The target is a HigA family addiction module antidote protein from Hyphomicrobiales. Its site spans a hydrophobic helical surface, several acidic side chains and a loop near the N-terminus.

Target sequence: MRHKIPPTHPGEVLKEDFLGPMDMSANKLASHIGVPTNRITAIIRGERGVTAETALLFARAFGMSSDFWMGLQNSYDIETARDESEARISAVRKLPALNKKKAA

Starting nanobody: QVKLQQSGGGLVQPGGSLRLSCAASESVRRILRTGWYRQAPGNQRELVATIIMDEMIFYADSVKGRFTISRDNAKNTVYLQMNNLEPGDTAVYYCNLRQLDPGFRRVEYWGQGTQVTVSS

Folding the sequences together gives this model.
């Protein structure tokens, strides 16, 4: 098992792997897709998640599937919740099978 | 573990051409981007050329029209064709690959570096 690595926020990917290499500012991206600049900067800083609407806007802007962005957000949310509620989650037991039959 | 093996490079006169290669030790899934950086002595490492999501290609302004990045997926190799080389292109060139692992975490790999020297 790898030592735990912090979950990757979608904003890190946006900044480091899209905008940075493209030499594109948050303001320019925001203007291009018709949203306030602070939405983009908040995502980059990890203060705001990527919603379904934002994922669709990014998908159109970058020519890719919205599932990419929603996958990043989903993984971030799951791993964050796991870290925050580990004991509570671990205490939940699997439900009994509904089809348990009597021995014949 | 993925290993990036670089080849090519060397000494060339101004106006010459070189082709750099960077082969991954195995097939890599979910590549975010792959590209080339360079670092001259006393300077920070800078992006030269990159392919984002196997679709979008970007070049630093200083190399546009002279350098071409390409990828051969069957050989797991990315190339940098460098034409009309100038003394300012002298640097150690590094290939870089970034992927998402199955848990959607960013993972980054660097090649070992290849010296390119352009001198009259």
């Amino acid at each position: 098992m790898r030592h735990k690595i912090p979950p990757t926020h979608p904003g890190e990917v946006l900044k480091e792997d899209f905008l940075g290499p493209m030499d594109m500012s948050a303001n320019k991206l925001a203007s291009h897709i018709g949203v306030p600049t602070n939405r983009i900067t908040a995502i980059i800083r990890g203060e705001r998640g990527v919603t379904a609407e934002t994922a669709l806007l990014f998908a159109r802007a970058f020519g890719m599937s919205s599932d990419f962005w929603m996958g990043l957000q989903n993984s971030y949310d799951i791993e964050t919740a796991r870290d925050e509620s580990e004991a509570r989650i671990s205490a939940v037991r699997k439900l009994p099978a509904l089809n348990k039959k009597k021995a014949a | 573990q993925v290993k990036l093996q670089q080849s090519g490079g060397g000494l060339v006169q101004p106006g010459g051409s070189l082709r750099l290669s960077c082969a991954a030790s195995e097939s890599v899934r979910r590549i975010l981007r792959t590209g080339w950086y360079r670092q001259a002595p006393g300077n920070q490492r800078e992006l030269v050329a990159t392919i984002i999501m196997d679709e979008m290609i970007f070049y630093a302004d200083s190399v546009k029209g002279r350098f071409t990045i390409s990828r051969d997926n069957a050989k797991n190799t990315v190339y940098l064709q460098m034409n009309n080389l100038e003394p300012g292109d002298t640097a150690v060139y590094y290939c870089n690959l970034r992927q998402l692992d199955p848990g959607f975490r960013r993972v980054e790999y660097w090649g070992q570096g290849t010296q390119v020297t352009v001198s009259s």

Every structure here is predicted, and each verdict on binding is computed from the modelled interface, not measured. Numbering runs sequentially along each chain, without an antibody scheme. Swaps are always in the binder, and each variant is compared with the baseline, the best design so far.

## Variant 1: CDR3 arginines

Q: What does R98P/R106G do?

A: It is predicted to bind much more weakly. Both arginines form salt bridges with target D17, and binder R106 also pairs with target E12. The variant cannot be placed reliably, so lost charge pairing and altered loop shape are only plausible causes.

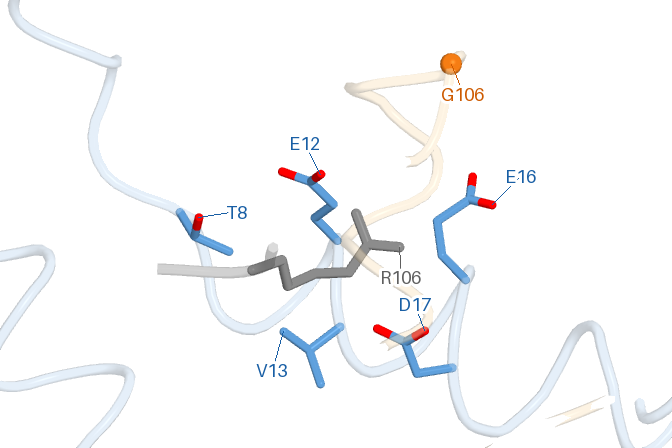
R106G, overlaid on the earlier pose near target T8, E12, V13, E16 and D17, with the old side chain gray, the new residue orange and the target blue. In every panel, a dashed line is a polar contact in that particular model; a bond that most other predictions lack is treated as absent in the text.

## Variant 2: CDR1 and CDR3

Q: How does L32I/G103T fare?

A: It is predicted to bind more tightly and becomes the baseline. Isoleucine keeps leucine's contact with target F68 and adds D17. Where glycine only grazes target S75, threonine makes a backbone hydrogen bond. Either swap could be responsible.

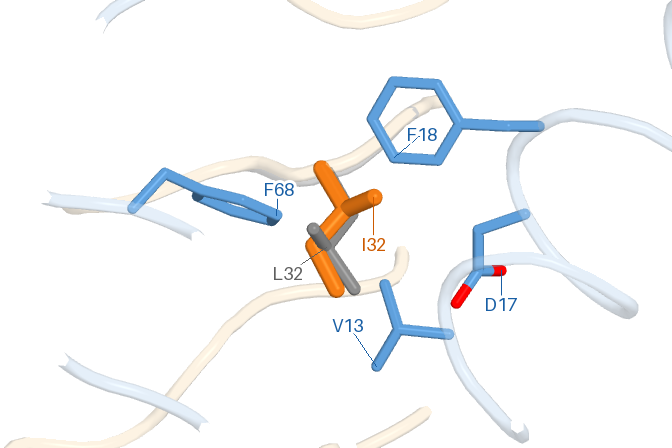
L32I beside target V13, D17, F18 and F68.

## Variant 3: Within CDR2

Q: What about E55I/F58V?

A: This pair is predicted to bind better and is carried forward. Glutamate hardly reaches target G63, whereas isoleucine rests against F62 and M64, a greasy patch that probably suits an uncharged side chain. Valine gives up phenylalanine's contact with target M22, which binder M56 picks up.

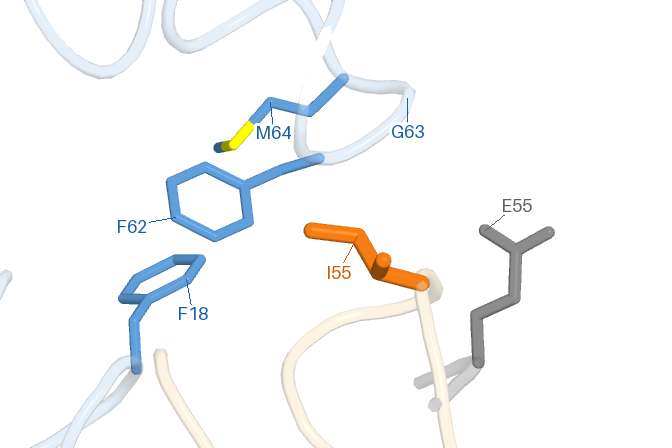
E55I among target F18, F62, G63 and M64.

## Variant 4: Positions 50 and 105

Q: Does T50W/R105L change the prediction?

A: Yes, it is predicted to bind far worse. Binder R105 hydrogen bonds to the target's I5 backbone and pairs with its E79, while leucine finds no lasting contact. Binder position 50 only brushes target P21 either way, so suspicion falls on the lost arginine.

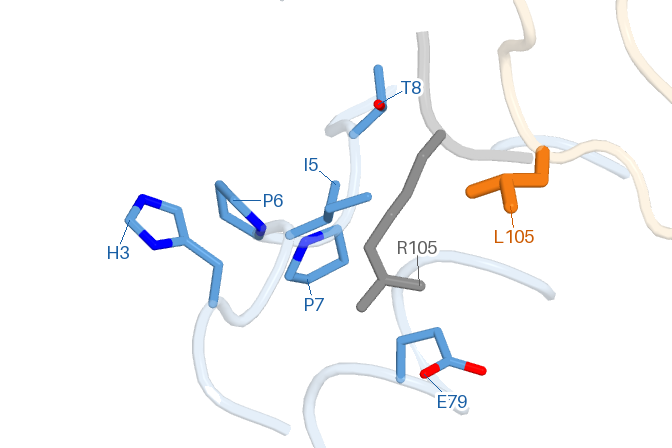
R105L with target H3, I5, P6, P7, T8 and E79.

## Variant 5: Two aromatic rings

Q: What happens with I52F/R98Y?

A: The variant is predicted to bind much more weakly. In the baseline, isoleucine sits against target F18 and arginine pairs with target D17. No dependable pose emerges, but phenylalanine may crowd CDR2, and tyrosine cannot supply the positive charge.

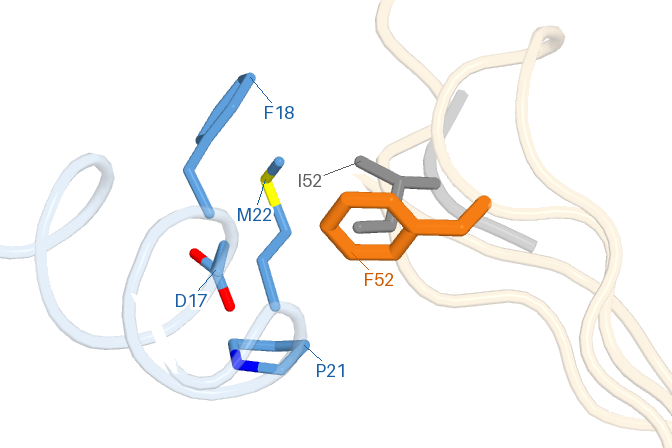
I52F near target D17, F18, P21 and M22.

## Variant 6: Positions 33 and 100

Q: How does R33Y/L100N compare?

A: It is predicted to bind far worse. The CDR1 arginine engages target E16, D17 and P21, while the CDR3 leucine covers target F68 and L72. Polar asparagine may suit that hydrophobic pair poorly, though the model is too uncertain to show new contacts.

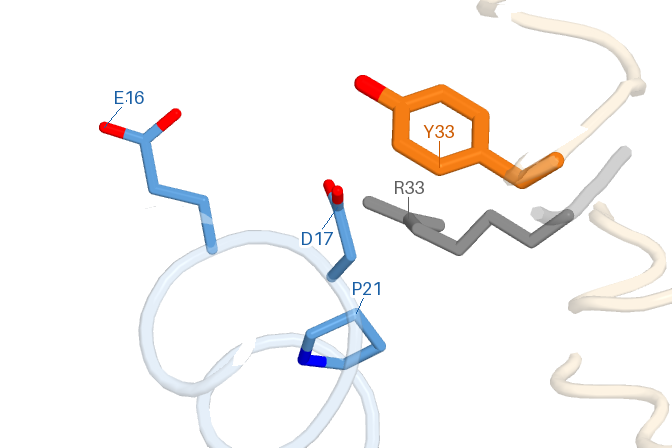
R33Y beside target E16, D17 and P21.

## Variant 7: Tyrosine and leucine

Q: Where does I32Y/R105L land?

A: This variant is predicted to bind much more weakly. Tyrosine adds a hydrogen bond to target D17 and packing against F18 and F68. Leucine touches target K4 and P7 but lacks arginine's bonds to I5 and E79, and the pose shifts. The extra CDR1 contacts apparently cannot compensate.

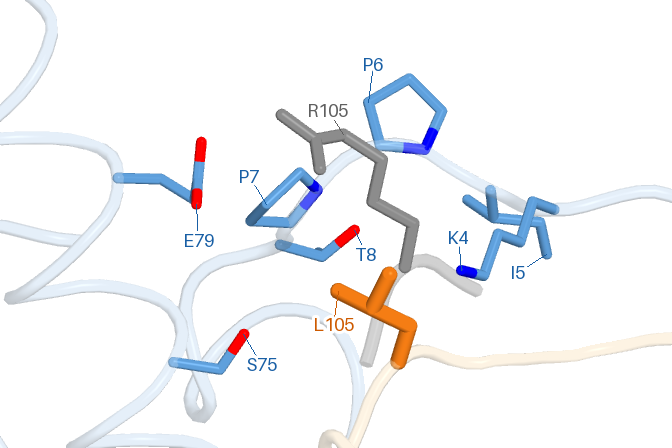
R105L along target K4 through T8, with S75 and E79.

## Variant 8: Polar CDR3 residues

Q: What is the effect of L100Q/F104K?

A: The pair is predicted to bind far worse. Glutamine keeps leucine's contact with target L72 but loses F68. Lysine makes no consistent contact where phenylalanine lies across target G71, L72 and S75. This helix face seems to prefer hydrophobic partners.

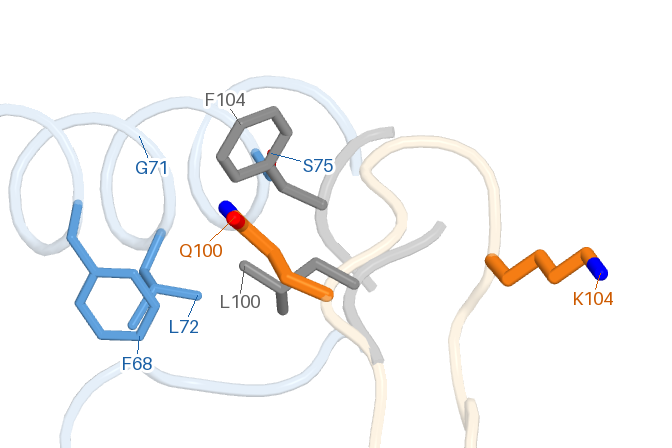
F104K and L100Q near target F68, G71, L72 and S75, with the old binder overlaid on the new pose.

## Variant 9: Tryptophan and histidine

Q: And I52W/R105H?

A: It is predicted to bind much more weakly, with no trustworthy pose. Tryptophan may be too large for isoleucine's place against target F18. Histidine, shorter than arginine and mostly neutral, is unlikely to preserve the salt bridge to target E79.

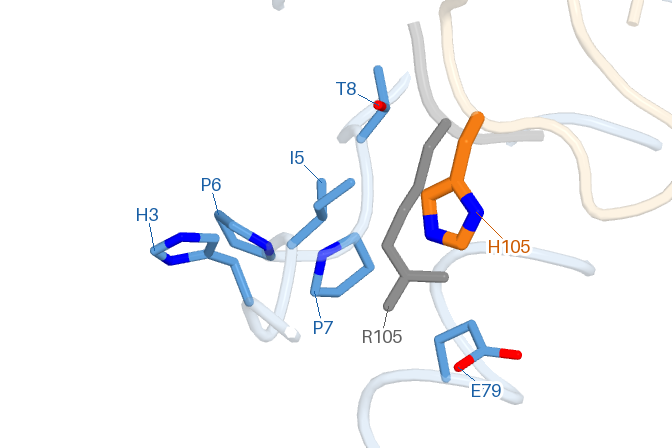
R105H with target H3, I5, P6, P7, T8 and E79.

## Variant 10: Aromatics in CDR3

Q: What comes of T103W/R106F?

A: The result is predicted to bind far worse. Phenylalanine touches target T8, V13 and D17, but arginine's salt bridges to E12 and D17 disappear, as does the backbone hydrogen bond to T8. Tryptophan offers little in return, trading a glancing contact with target S75 for one with E79.

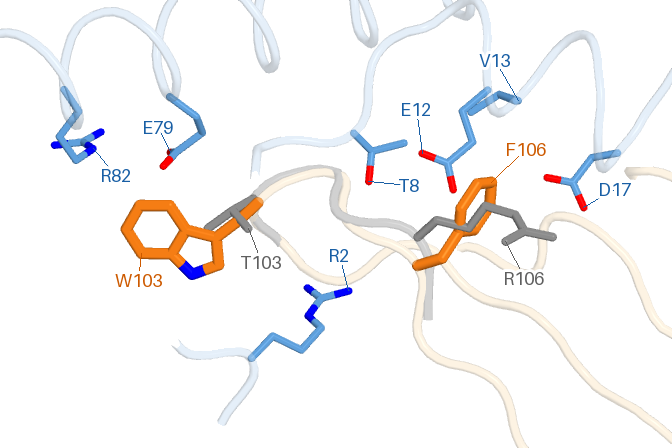
R106F and T103W with target T8, E12, V13, D17 and E79.

## Variant 11: Positions 50 and 104

Q: How does T50H/F104L do?

A: It is predicted to bind much more weakly. Histidine, like threonine, only skims target P21. Leucine keeps phenylalanine's contacts with target L72 and S75 but loses G71. These modest changes do not explain so large a drop.

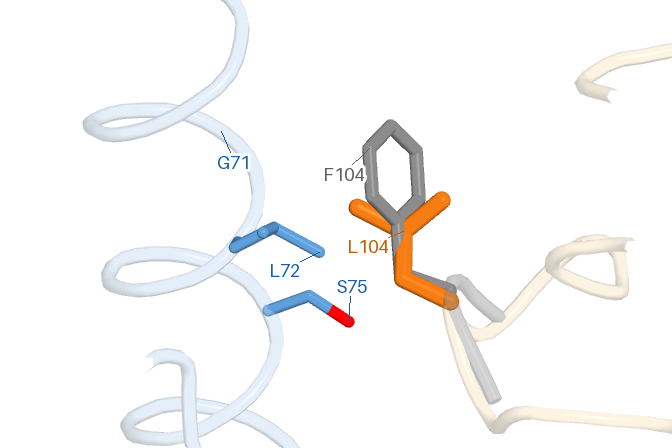
F104L against target G71, L72 and S75.

## Variant 12: Serine and leucine

Q: What does R33S/F104L give?

A: A design predicted to bind more tightly, which becomes the baseline. Serine drops arginine's contacts with target E16, D17 and P21, while binder R98 gains a hydrogen bond to the target's E16 backbone. Leucine now retains target G71, L72 and S75. Since the previous variant shares F104L, the partner swaps account for the contrast, and binder R33 appears dispensable here.

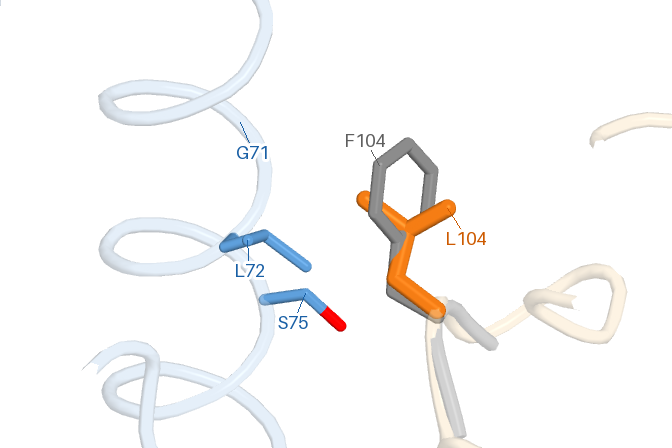
F104L beside target G71, L72 and S75.

## Variant 13: Positions 52 and 106

Q: What follows from I52V/R106L?

A: It is predicted to bind far worse. Valine still meets target F18, as isoleucine does. Leucine preserves the backbone hydrogen bond to target T8 but loses arginine's salt bridge with D17, making charge the likelier explanation.

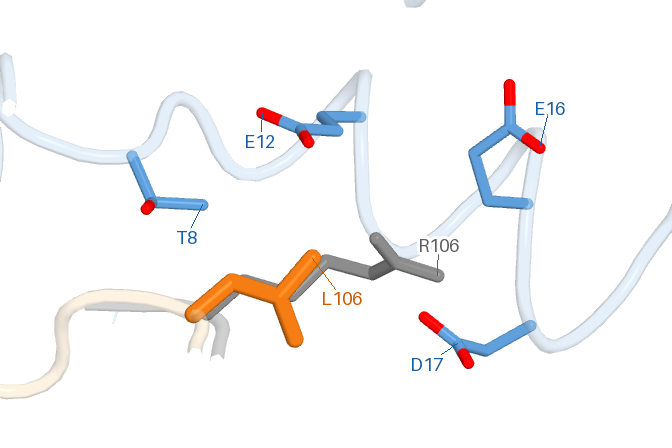
R106L near target T8, E12, E16 and D17.

## Variant 14: Positions 53 and 105

Q: How does M53W/R105H turn out?

A: This one is predicted to bind more weakly. Where methionine touches target M64 and F68, tryptophan spreads over V13, D17, F18 and F68 and hydrogen bonds to D17. Histidine keeps the bond to the target's I5 backbone but loses the E79 salt bridge, and the binder shifts. The new packing may offset part of that loss.

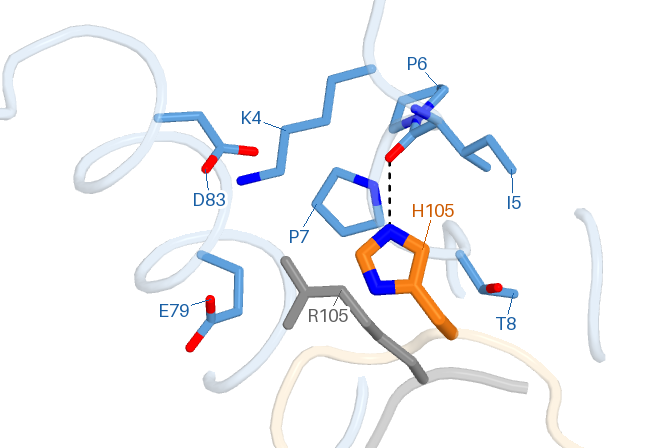
R105H along target K4 through T8, with E79 and D83.

## Variant 15: Arginine and glutamine

Q: What does L100R/T103Q bring?

A: It is predicted to bind much more weakly. The baseline leucine covers target F68 and L72, while threonine contacts target S75 and E79. The new placement is unresolved, but a charge on that hydrophobic patch is plausibly costly.

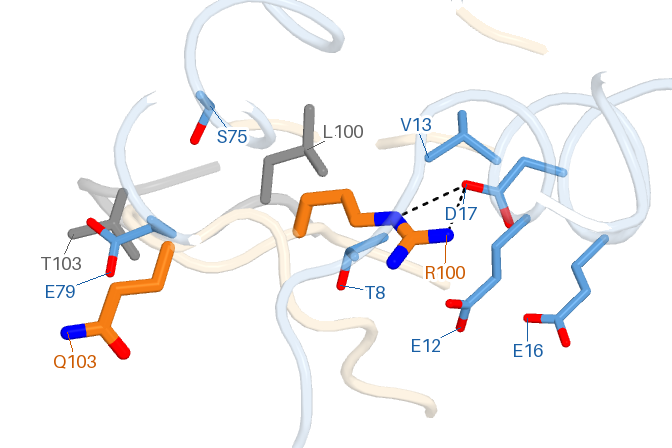
L100R and T103Q with target T8, E12, V13, E16, D17, S75 and E79.

## Variant 16: Opposite charges

Q: Does I32R/T103D make a difference?

A: Yes, it is predicted to bind far worse. Arginine replaces an isoleucine lying against target D17, and aspartate replaces a threonine against target E79. Repulsion between aspartate and glutamate or crowding in CDR1 could contribute, but there is no reliable structure to check.

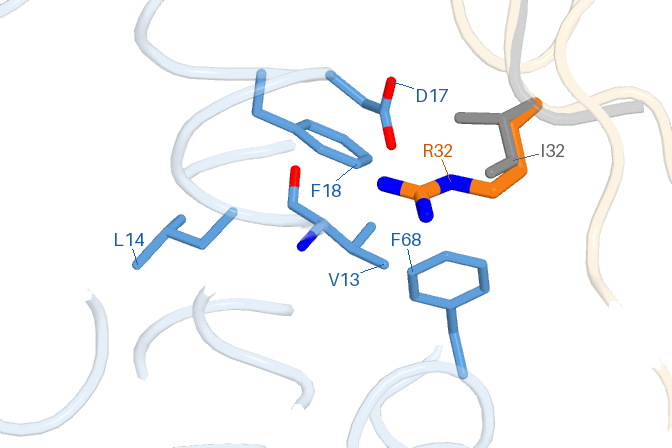
I32R, overlaid on the earlier pose near target V13, L14, D17, F18 and F68.

## Variant 17: Two leucines

Q: How about I32L/R106L?

A: The pair is predicted to bind much more weakly. Restoring the CDR1 leucine adds target V13 and F68 to the D17 contact. Binder L106 again keeps its backbone bond to target T8 without pairing with D17, suggesting that extra packing cannot replace that charge.

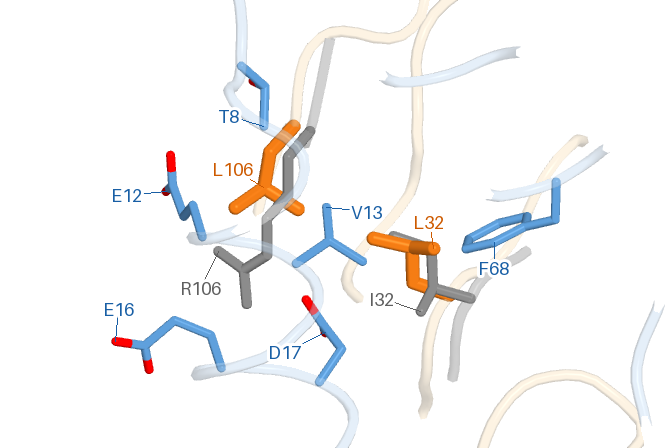
R106L and I32L among target T8, E12, V13, E16, D17 and F68.

## Variant 18: Phenylalanine and asparagine

Q: What happens with I52F/R105N?

A: It is predicted to bind far worse, and no convincing pose appears. Phenylalanine may overfill isoleucine's space beside target F18. Short, neutral asparagine is unlikely to span target I5, P6, P7 and E79 as arginine does.

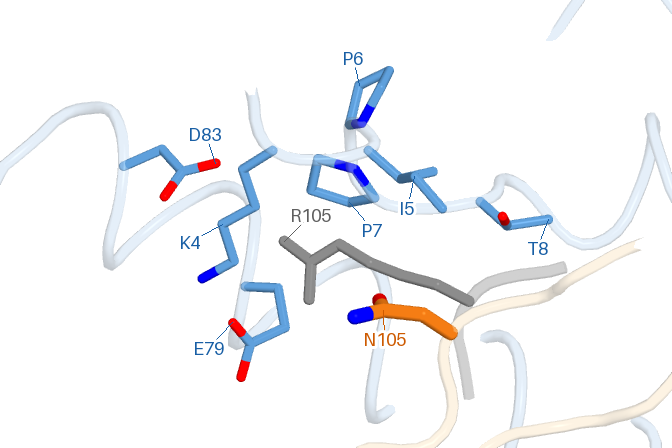
R105N, overlaid on the earlier pose near target K4 through T8, E79 and D83.

## What this target wants

The best design is variant 12, which carries L32I/R33S/E55I/F58V/G103T/F104L and is predicted to bind far better than the start, with a confidently modelled interface.

Final sequence: QVKLQQSGGGLVQPGGSLRLSCAASESVRRIISTGWYRQAPGNQRELVATIIMDIMIVYADSVKGRFTISRDNAKNTVYLQMNNLEPGDTAVYYCNLRQLDPTLRRVEYWGQGTQVTVSS

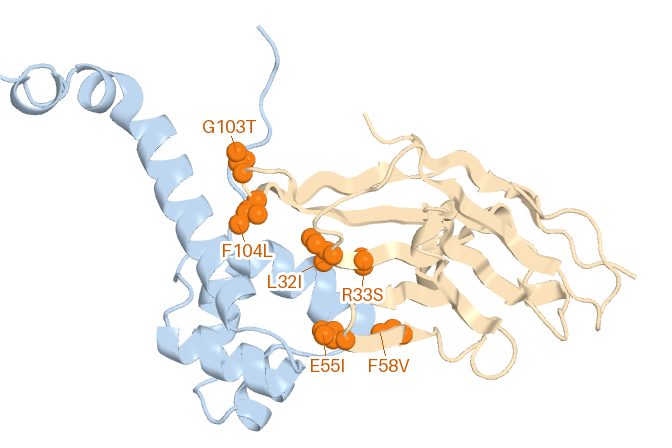
The final complex, with the target pale blue, the binder pale orange and side chains that differ from the start as orange spheres.

The predictions favor a CDR3 that combines positive charge with hydrophobic packing. Binder R98 and R106 pair with target D17, while binder R105 links target E79 to the I5 backbone. Binder L100 and a hydrophobic residue at 104 cover the target helix from F68 to S75, with binder T103 adding a backbone hydrogen bond.

In CDR2, they favor moderately sized hydrophobic side chains, with binder I52, M53, I55 and M56 covering target F18, M22, M64 and F68. In CDR1, isoleucine at 32 and a small serine at 33 fit the best model.

Because swaps come in pairs, individual effects remain inferences. Still, the predictions argue against removing the binder's arginines at 98, 105 or 106, putting polar or charged residues at 100 or 104, or introducing aromatic rings at 50 or 52.